# Design review: a minibinder against a DUF3830 family protein

A phenylalanine on a strand of the target sits at the heart of this site, on a surface that mixes nonpolar side chains with charged loops. The target is a DUF3830 family protein from Eubacteriales, and the design is a 68-residue helical minibinder. All structures and binding effects described here come from computation, not from measurement in a laboratory.

Target sequence: MKKLKFTFHGKDLYADMLTEEAPLTCEAVEKACPFTTRWVHAKIVYNEVFCPTTIEGPKFRENPIPNVPGDIGFYDLPQCICCWHGDMKPLGAGNVFARFTPEQMAAFHEETVGMWEETGCPVTVDVVEEV

Starting binder sequence: GMTNKEKGREILKEYLSLVENGEDTEENKQKVSDKFLEVASEKEIKELIQELVEEGNYELLEAHKYIL

Co-folded model of the target and the binder:
Amino acid sequence: MKKLKFTFHGKDLYADMLTEEAPLTCEAVEKACPFTTRWVHAKIVYNEVFCPTTIEGPKFRENPIPNVPGDIGFYDLPQCICCWHGDMKPLGAGNVFARFTPEQMAAFHEETVGMWEETGCPVTVDVVEEV
Amino acid sequence: GMTNKEKGREILKEYLSLVENGEDTEENKQKVSDKFLEVASEKEIKELIQELVEEGNYELLEAHKYIL
């Protein structure tokens, strides 16, 4: 199983890639990995961090489902990956290509919720295979 | 006059003002999105985004991703 790995705060934190639902997005992200960027904590949606990318992905929303807590989205034109790590303001359809399990989301939330006060933390993004 | 990227920045600020005033309805968001896409090409939008990243302008970065 392919996992999206985020490294920051001296920790590795994981999400599950949706390779069946968003194969082109997952492929584009994997081809760009590893890369380093910065977390930005959103202030409009509550429990969201996003990171800018230069990834050239599909020009369409490959898996356009309404976002829920635990979803991870990729947006080509806005050039970002978005991670919703807890309760959030309802949003319309995004391009969901990865998702936290409840346990993964809890760990990620613990490390990101404080970024509301201090944003810009460096993060390394990679794709790893786990058996 | 203003360059397309400068017009884009002003449009992003317009969206932040709507959010601040509680006026970021789907209708208003769509209007701002339409203005932004009319003003700037995909290349100019991506260039603007990278300028905002380099500047550390996280407020406008958040605005841009919501209207696109």

That phenylalanine is target F50, which is covered by L61, E62 and K65 from binder helix 4. Binder helix 3 runs along target L77, P78 and Q79. Each variant is made from the current lead and compared with it, beginning with the starting design.

## Helices 3 and 4 across the site

The first variant combines K46Q and E62D. Binder K46, on helix 3, forms salt bridges with target E56 and D76, rests on L77 and Q79, and lies near the like-charged K59. Binder E62, on helix 4, touches target A42, K43, I44 and F50 and hydrogen-bonds to the backbone of K43 and I44. The pair is predicted to be neutral and is not kept. Q46 retains only the Q79 contact, while the shorter D62 preserves the backbone hydrogen bonds. The salt bridges appear to add little, perhaps because water competes for them.

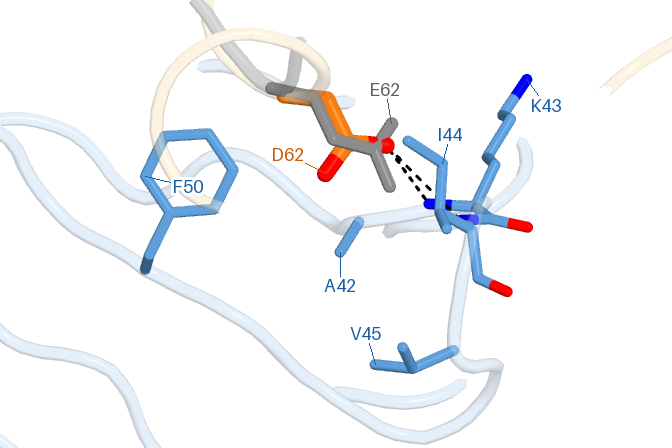
Binder E62D beside target A42, K43, I44 and F50, with the old side chain in gray, the new one in orange and target residues in blue. Only one of the repeated predictions is pictured each time, with dashes for its possible hydrogen bonds; the text counts only contacts that most of the models share.

Y58R replaces a helix 4 tyrosine that lies against target V40, T119 and G120. This change is predicted to be deleterious. No reliable bound arrangement emerges, so the reason is an inference: a flexible, charged arginine probably covers these small residues less well than a flat ring.

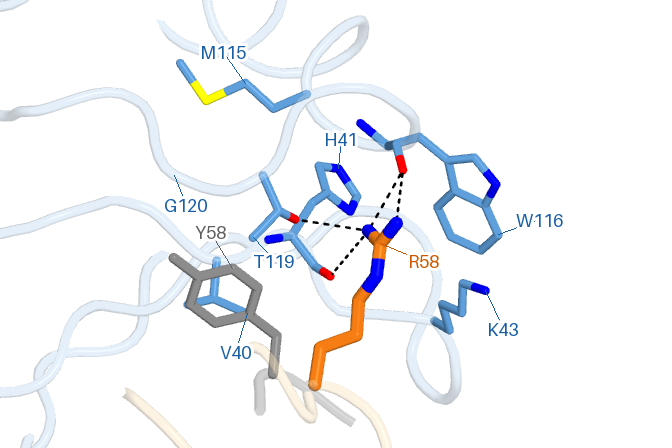
Binder Y58R with nearby target residues, including V40, T119 and G120.

Q50D and Y58D together alter the same tyrosine and a helix 3 glutamine that hydrogen-bonds to target Q79. The predicted effect is deleterious, and the binder's placement is uncertain. A short carboxylate seems a poor partner for target V40, although the glutamine's removal may also contribute.

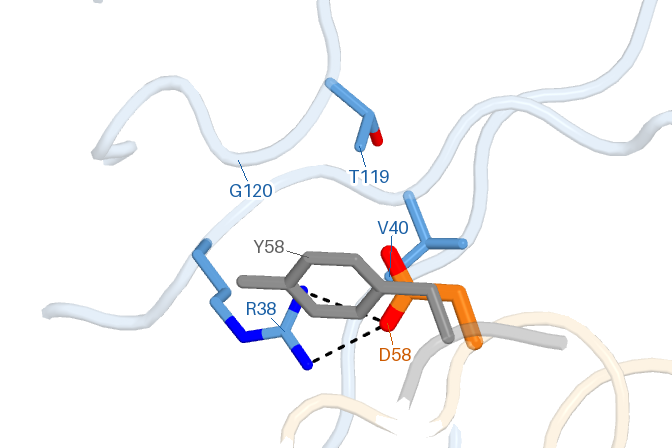
Binder Y58D beside target R38, V40, T119 and G120.

K46R exchanges the lysine that pairs with target E56 and D76 for another positive residue. It is predicted to be neutral, so lysine stays. R46 keeps the D76 salt bridge and the packing against L77 and Q79, and adds hydrogen bonds to the D76 backbone and, through its own backbone, to Q79. The E56 bridge is lost. The exact polar network here seems to matter little.

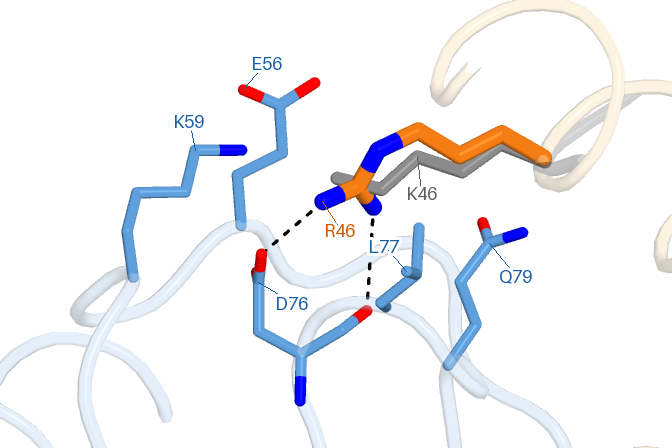
Binder K46R among target E56, K59, D76, L77 and Q79.

On helix 4, K65I replaces a lysine that forms a salt bridge with target E48 and lies across F50, C80 and C82. The prediction is neutral, and the current lead is unchanged. I65 touches target F50, P78 and C80, suggesting that nonpolar packing can make up for the lost charge pair.

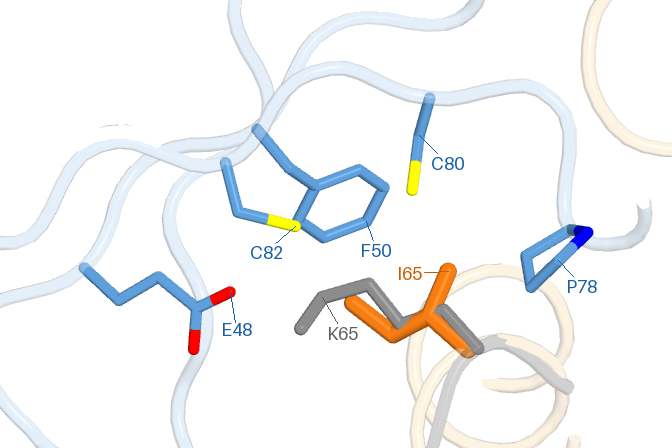
Binder K65I with target E48, F50, P78, C80 and C82.

K46P puts proline in place of the lysine that reaches target E56, D76, L77 and Q79. This variant is predicted to be deleterious, with no dependable model of the complex. Since glutamine and arginine are tolerated here, the likely cause lies in the backbone: proline lacks the amide hydrogen that a helix uses and may distort helix 3.

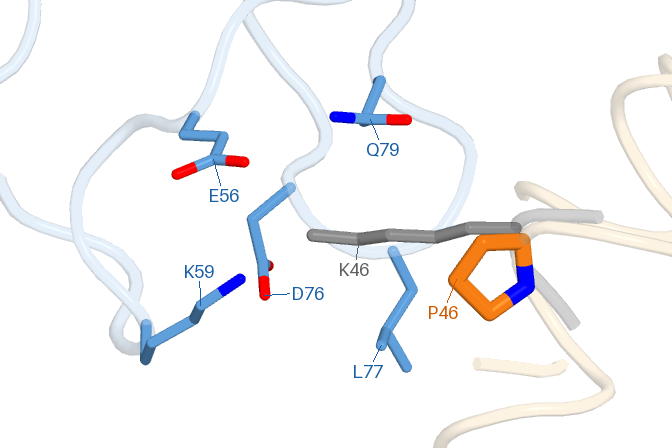
Binder K46P among target E56, K59, D76, L77 and Q79.

## The helix 4 tyrosines

The next variant pairs E42I with Y58H. Binder E42, on helix 3, forms a salt bridge with target K59 and touches L77, close to the acidic E56 and D76. Binder Y58 covers the target's V40 patch. Together the changes are predicted to be deleterious, and the new contacts cannot be assigned with confidence. Histidine's smaller, more polar ring may fit the patch poorly, but the loss of the glutamate could matter too.

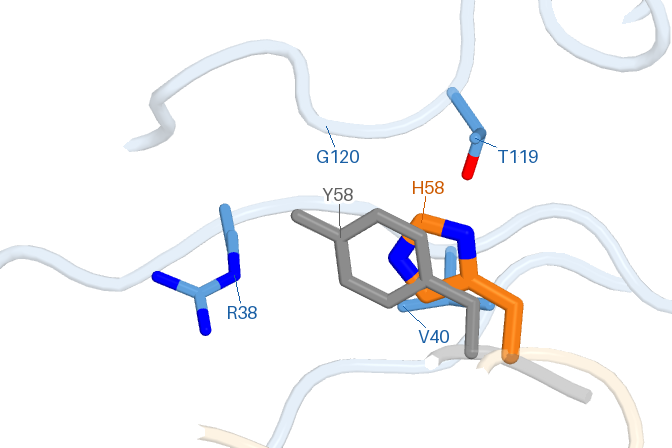
Binder Y58H beside target R38, V40, T119 and G120.

Y66V shortens the other helix 4 tyrosine, which contacts target I44, V45 and L91 and hydrogen-bonds to E48. The change is predicted to be neutral and is not carried forward. V66 reaches only I44, so the tyrosine's further contacts appear dispensable in this design.

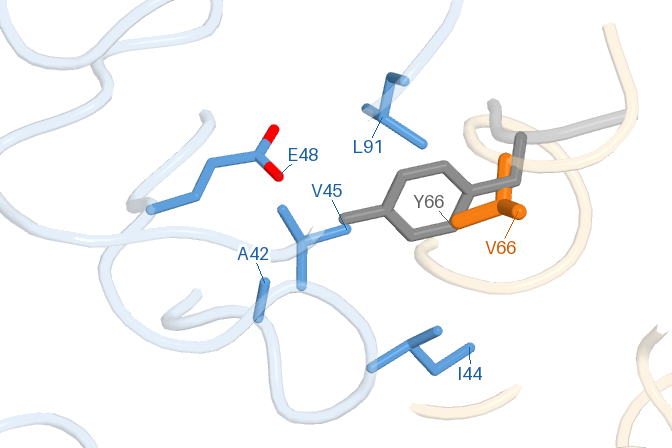
Binder Y66V with target A42, I44, V45, E48 and L91.

Y15H and Y58W change a helix 1 tyrosine that only grazes target I44 and the tyrosine over V40, T119 and G120. Their combined effect is predicted to be neutral, and neither is kept. H15 makes no lasting target contact, while W58 still covers V40 and T119. A large aromatic ring may therefore count for more at position 58 than the tyrosine hydroxyl.

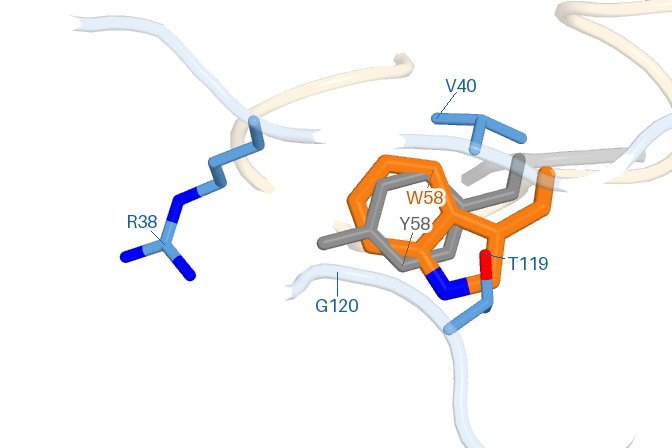
Binder Y58W beside target R38, V40, T119 and G120.

## Around target Q79 and the K43 loop

I49K replaces a helix 3 isoleucine that sits against target P78 and Q79. It is predicted to be strongly beneficial, and this variant becomes the current lead. K49 still lies along Q79, and now hydrogen-bonds to it and to the backbone of target T53. Lysine's long chain probably preserves some packing while delivering a donor to polar groups that isoleucine cannot satisfy. Elsewhere, binder L61 gains contact with target P52, while binder H64 and Y66 lose their hydrogen bonds to the target's P78 backbone and E48, respectively.

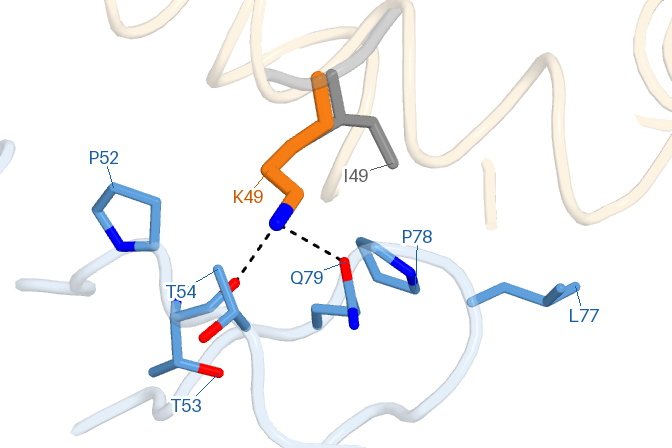
Binder I49K with target P52, T53, P78 and Q79.

E62D, now made alone, shortens the glutamate that touches target A42 and F50 and holds the backbone of K43 and I44. The result is predicted to be neutral, leaving the current lead in place. D62 contacts A42, I44 and F50 and keeps the hydrogen bond to K43, though not the one to I44. Either acid seems able to engage this loop.

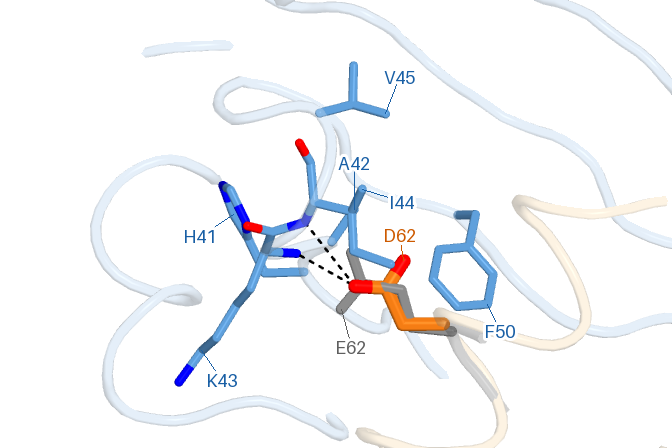
Binder E62D beside target A42, K43, I44 and F50.

Another variant combines E62D, at the same loop-binding glutamate, with A63V, at a neighboring helix 4 alanine that has no persistent target contact. This pair is predicted to be beneficial, and both changes join K49 in the current lead. D62 touches target A42 and F50 and hydrogen-bonds to the K43 backbone, while V63 forms no stable contact with the target. Because E62D alone is neutral, the gain points to A63V, by itself or in concert with D62. The contacts do not explain it.

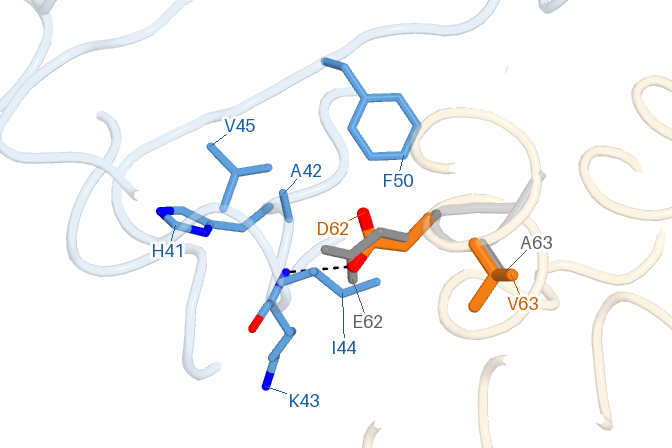
Binder E62D and A63V near target A42, K43, I44 and F50.

## The strand surface at F50, P52 and V40

V53F enlarges a helix 3 valine that rests on target P52. Its predicted effect is neutral, and valine is retained. F53 keeps P52 and also reaches target R38, but this added contact may be too exposed to contribute much.

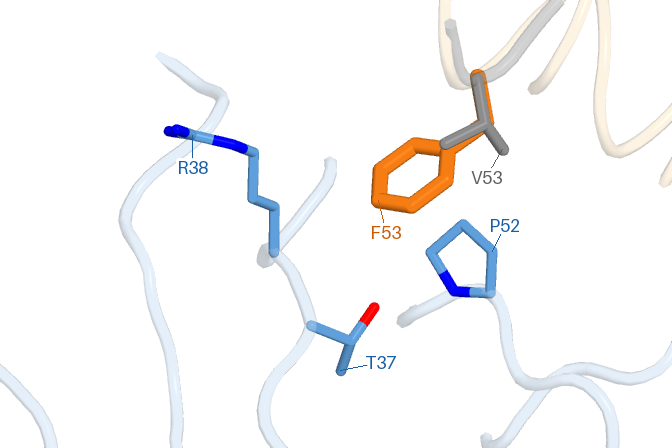
Binder V53F with target T37, R38 and P52.

L61F and D62T alter adjacent helix 4 residues. Binder L61 lies on target F50 and P52, while D62 touches A42 and F50 and bonds to the K43 backbone. The combination is predicted to be strongly deleterious. F61 keeps the leucine's partners, but T62 touches only I44 and makes no backbone hydrogen bond. Nearby, binder Y58 loses target G120, and binder Y66 loses a hydrogen bond that it makes to target K89 in the current lead. Release of the loop, crowding by the new ring, or both could be responsible.

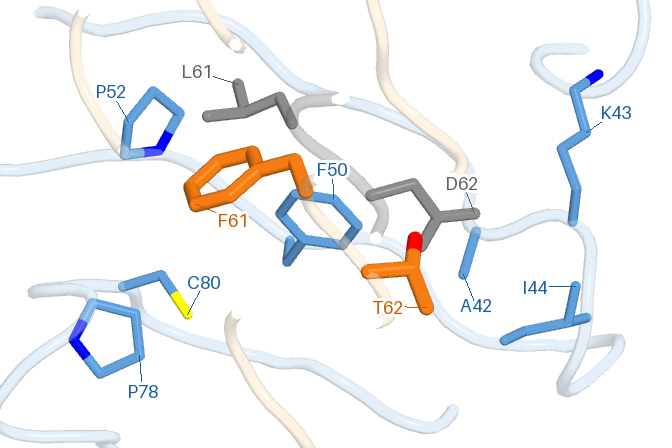
Binder L61F and D62T with target A42, K43, I44, F50 and P52.

K49E and Y58F reverse the charge of the lysine bonded to target T53 and Q79 and remove the hydroxyl from the ring over V40. The predicted outcome is strongly deleterious. E49 touches only target P78 and loses the lysine's hydrogen bonds, whereas F58 keeps V40, T119 and G120. K49E is thus the likelier cause, since a carboxylate cannot stand in for a donor, although neither change is tested alone.

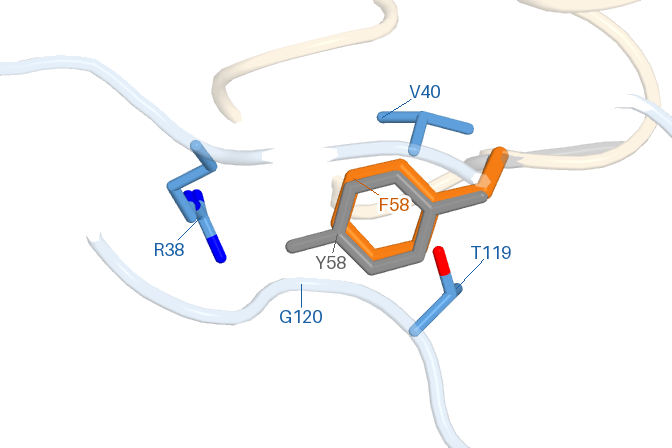
Binder Y58F beside target R38, V40, T119 and G120.

D62L substitutes a nonpolar side chain of similar shape for the aspartate at target A42, K43 and F50. It is predicted to be deleterious. L62 still contacts A42 and F50, but the hydrogen bond to the K43 backbone is gone. Binder K65 also loses target C82, and binder Y66 loses target V45 and K89. Packing alone seems insufficient here, which fits the tolerance for either acid and the result with threonine.

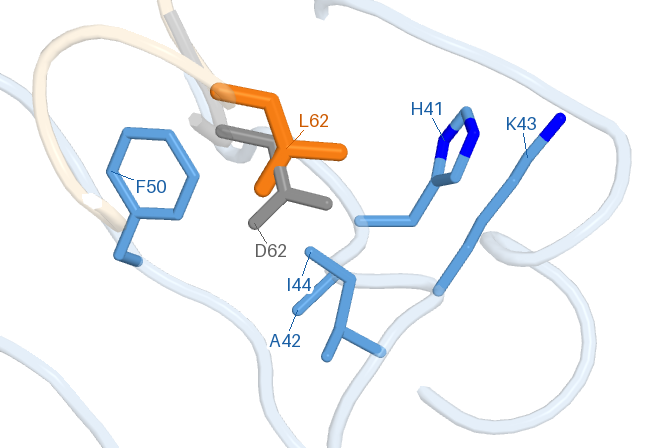
Binder D62L beside target A42, K43, I44 and F50.

Y58L places a branched aliphatic side chain where tyrosine covers target V40, T119 and G120. This change is predicted to be deleterious. L58 reaches V40 and T119 but not G120. The tolerated tryptophan has the same partners, so the missing contact is not a sufficient explanation. The breadth of an aromatic face is the more plausible difference.

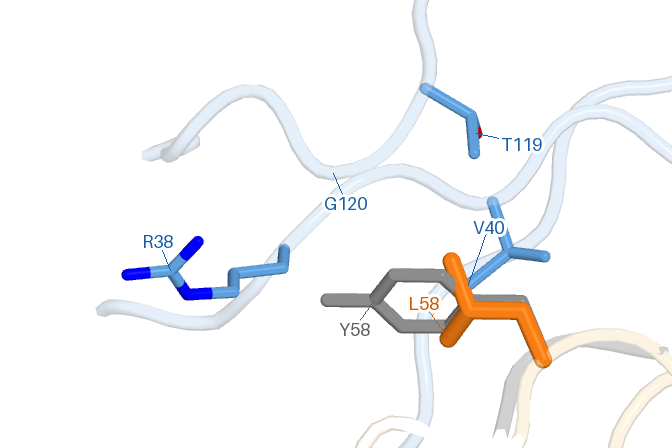
Binder Y58L beside target R38, V40, T119 and G120.

## The interface as a whole

The best design overall carries I49K, E62D and A63V, a combination predicted to be strongly beneficial relative to the start, and its interface is modelled with confidence.

Final binder sequence: GMTNKEKGREILKEYLSLVENGEDTEENKQKVSDKFLEVASEKEIKELKQELVEEGNYELLDVHKYIL

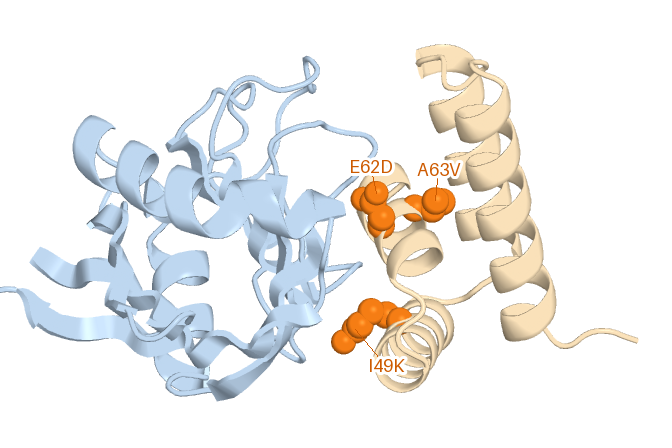
The whole final complex, with the target in pale blue, the binder in pale orange and the side chains that differ from the start as orange spheres.

The predictions favor a binder that hydrogen-bonds to the target's backbone while covering the nonpolar surface around F50 and P52. At binder position 49 they favor lysine, a long donor that reaches target T53 and Q79. At position 62 they favor aspartate or glutamate against the K43 backbone, with aspartate beside valine at 63 the best combination tried. Position 58 appears to need a large aromatic ring over target V40 and T119, with tyrosine retained and tryptophan tolerated. Leucine remains the supported choice at 61.

Binder positions 46, 53, 65 and 66 are more permissive, and extra contacts there bring no predicted gain. The predictions argue against proline at 46, arginine or leucine at 58, and leucine at 62. Glutamate at 49, aspartate or histidine at 58, and phenylalanine at 61 with threonine at 62 also look unfavorable, though that evidence comes only from paired changes.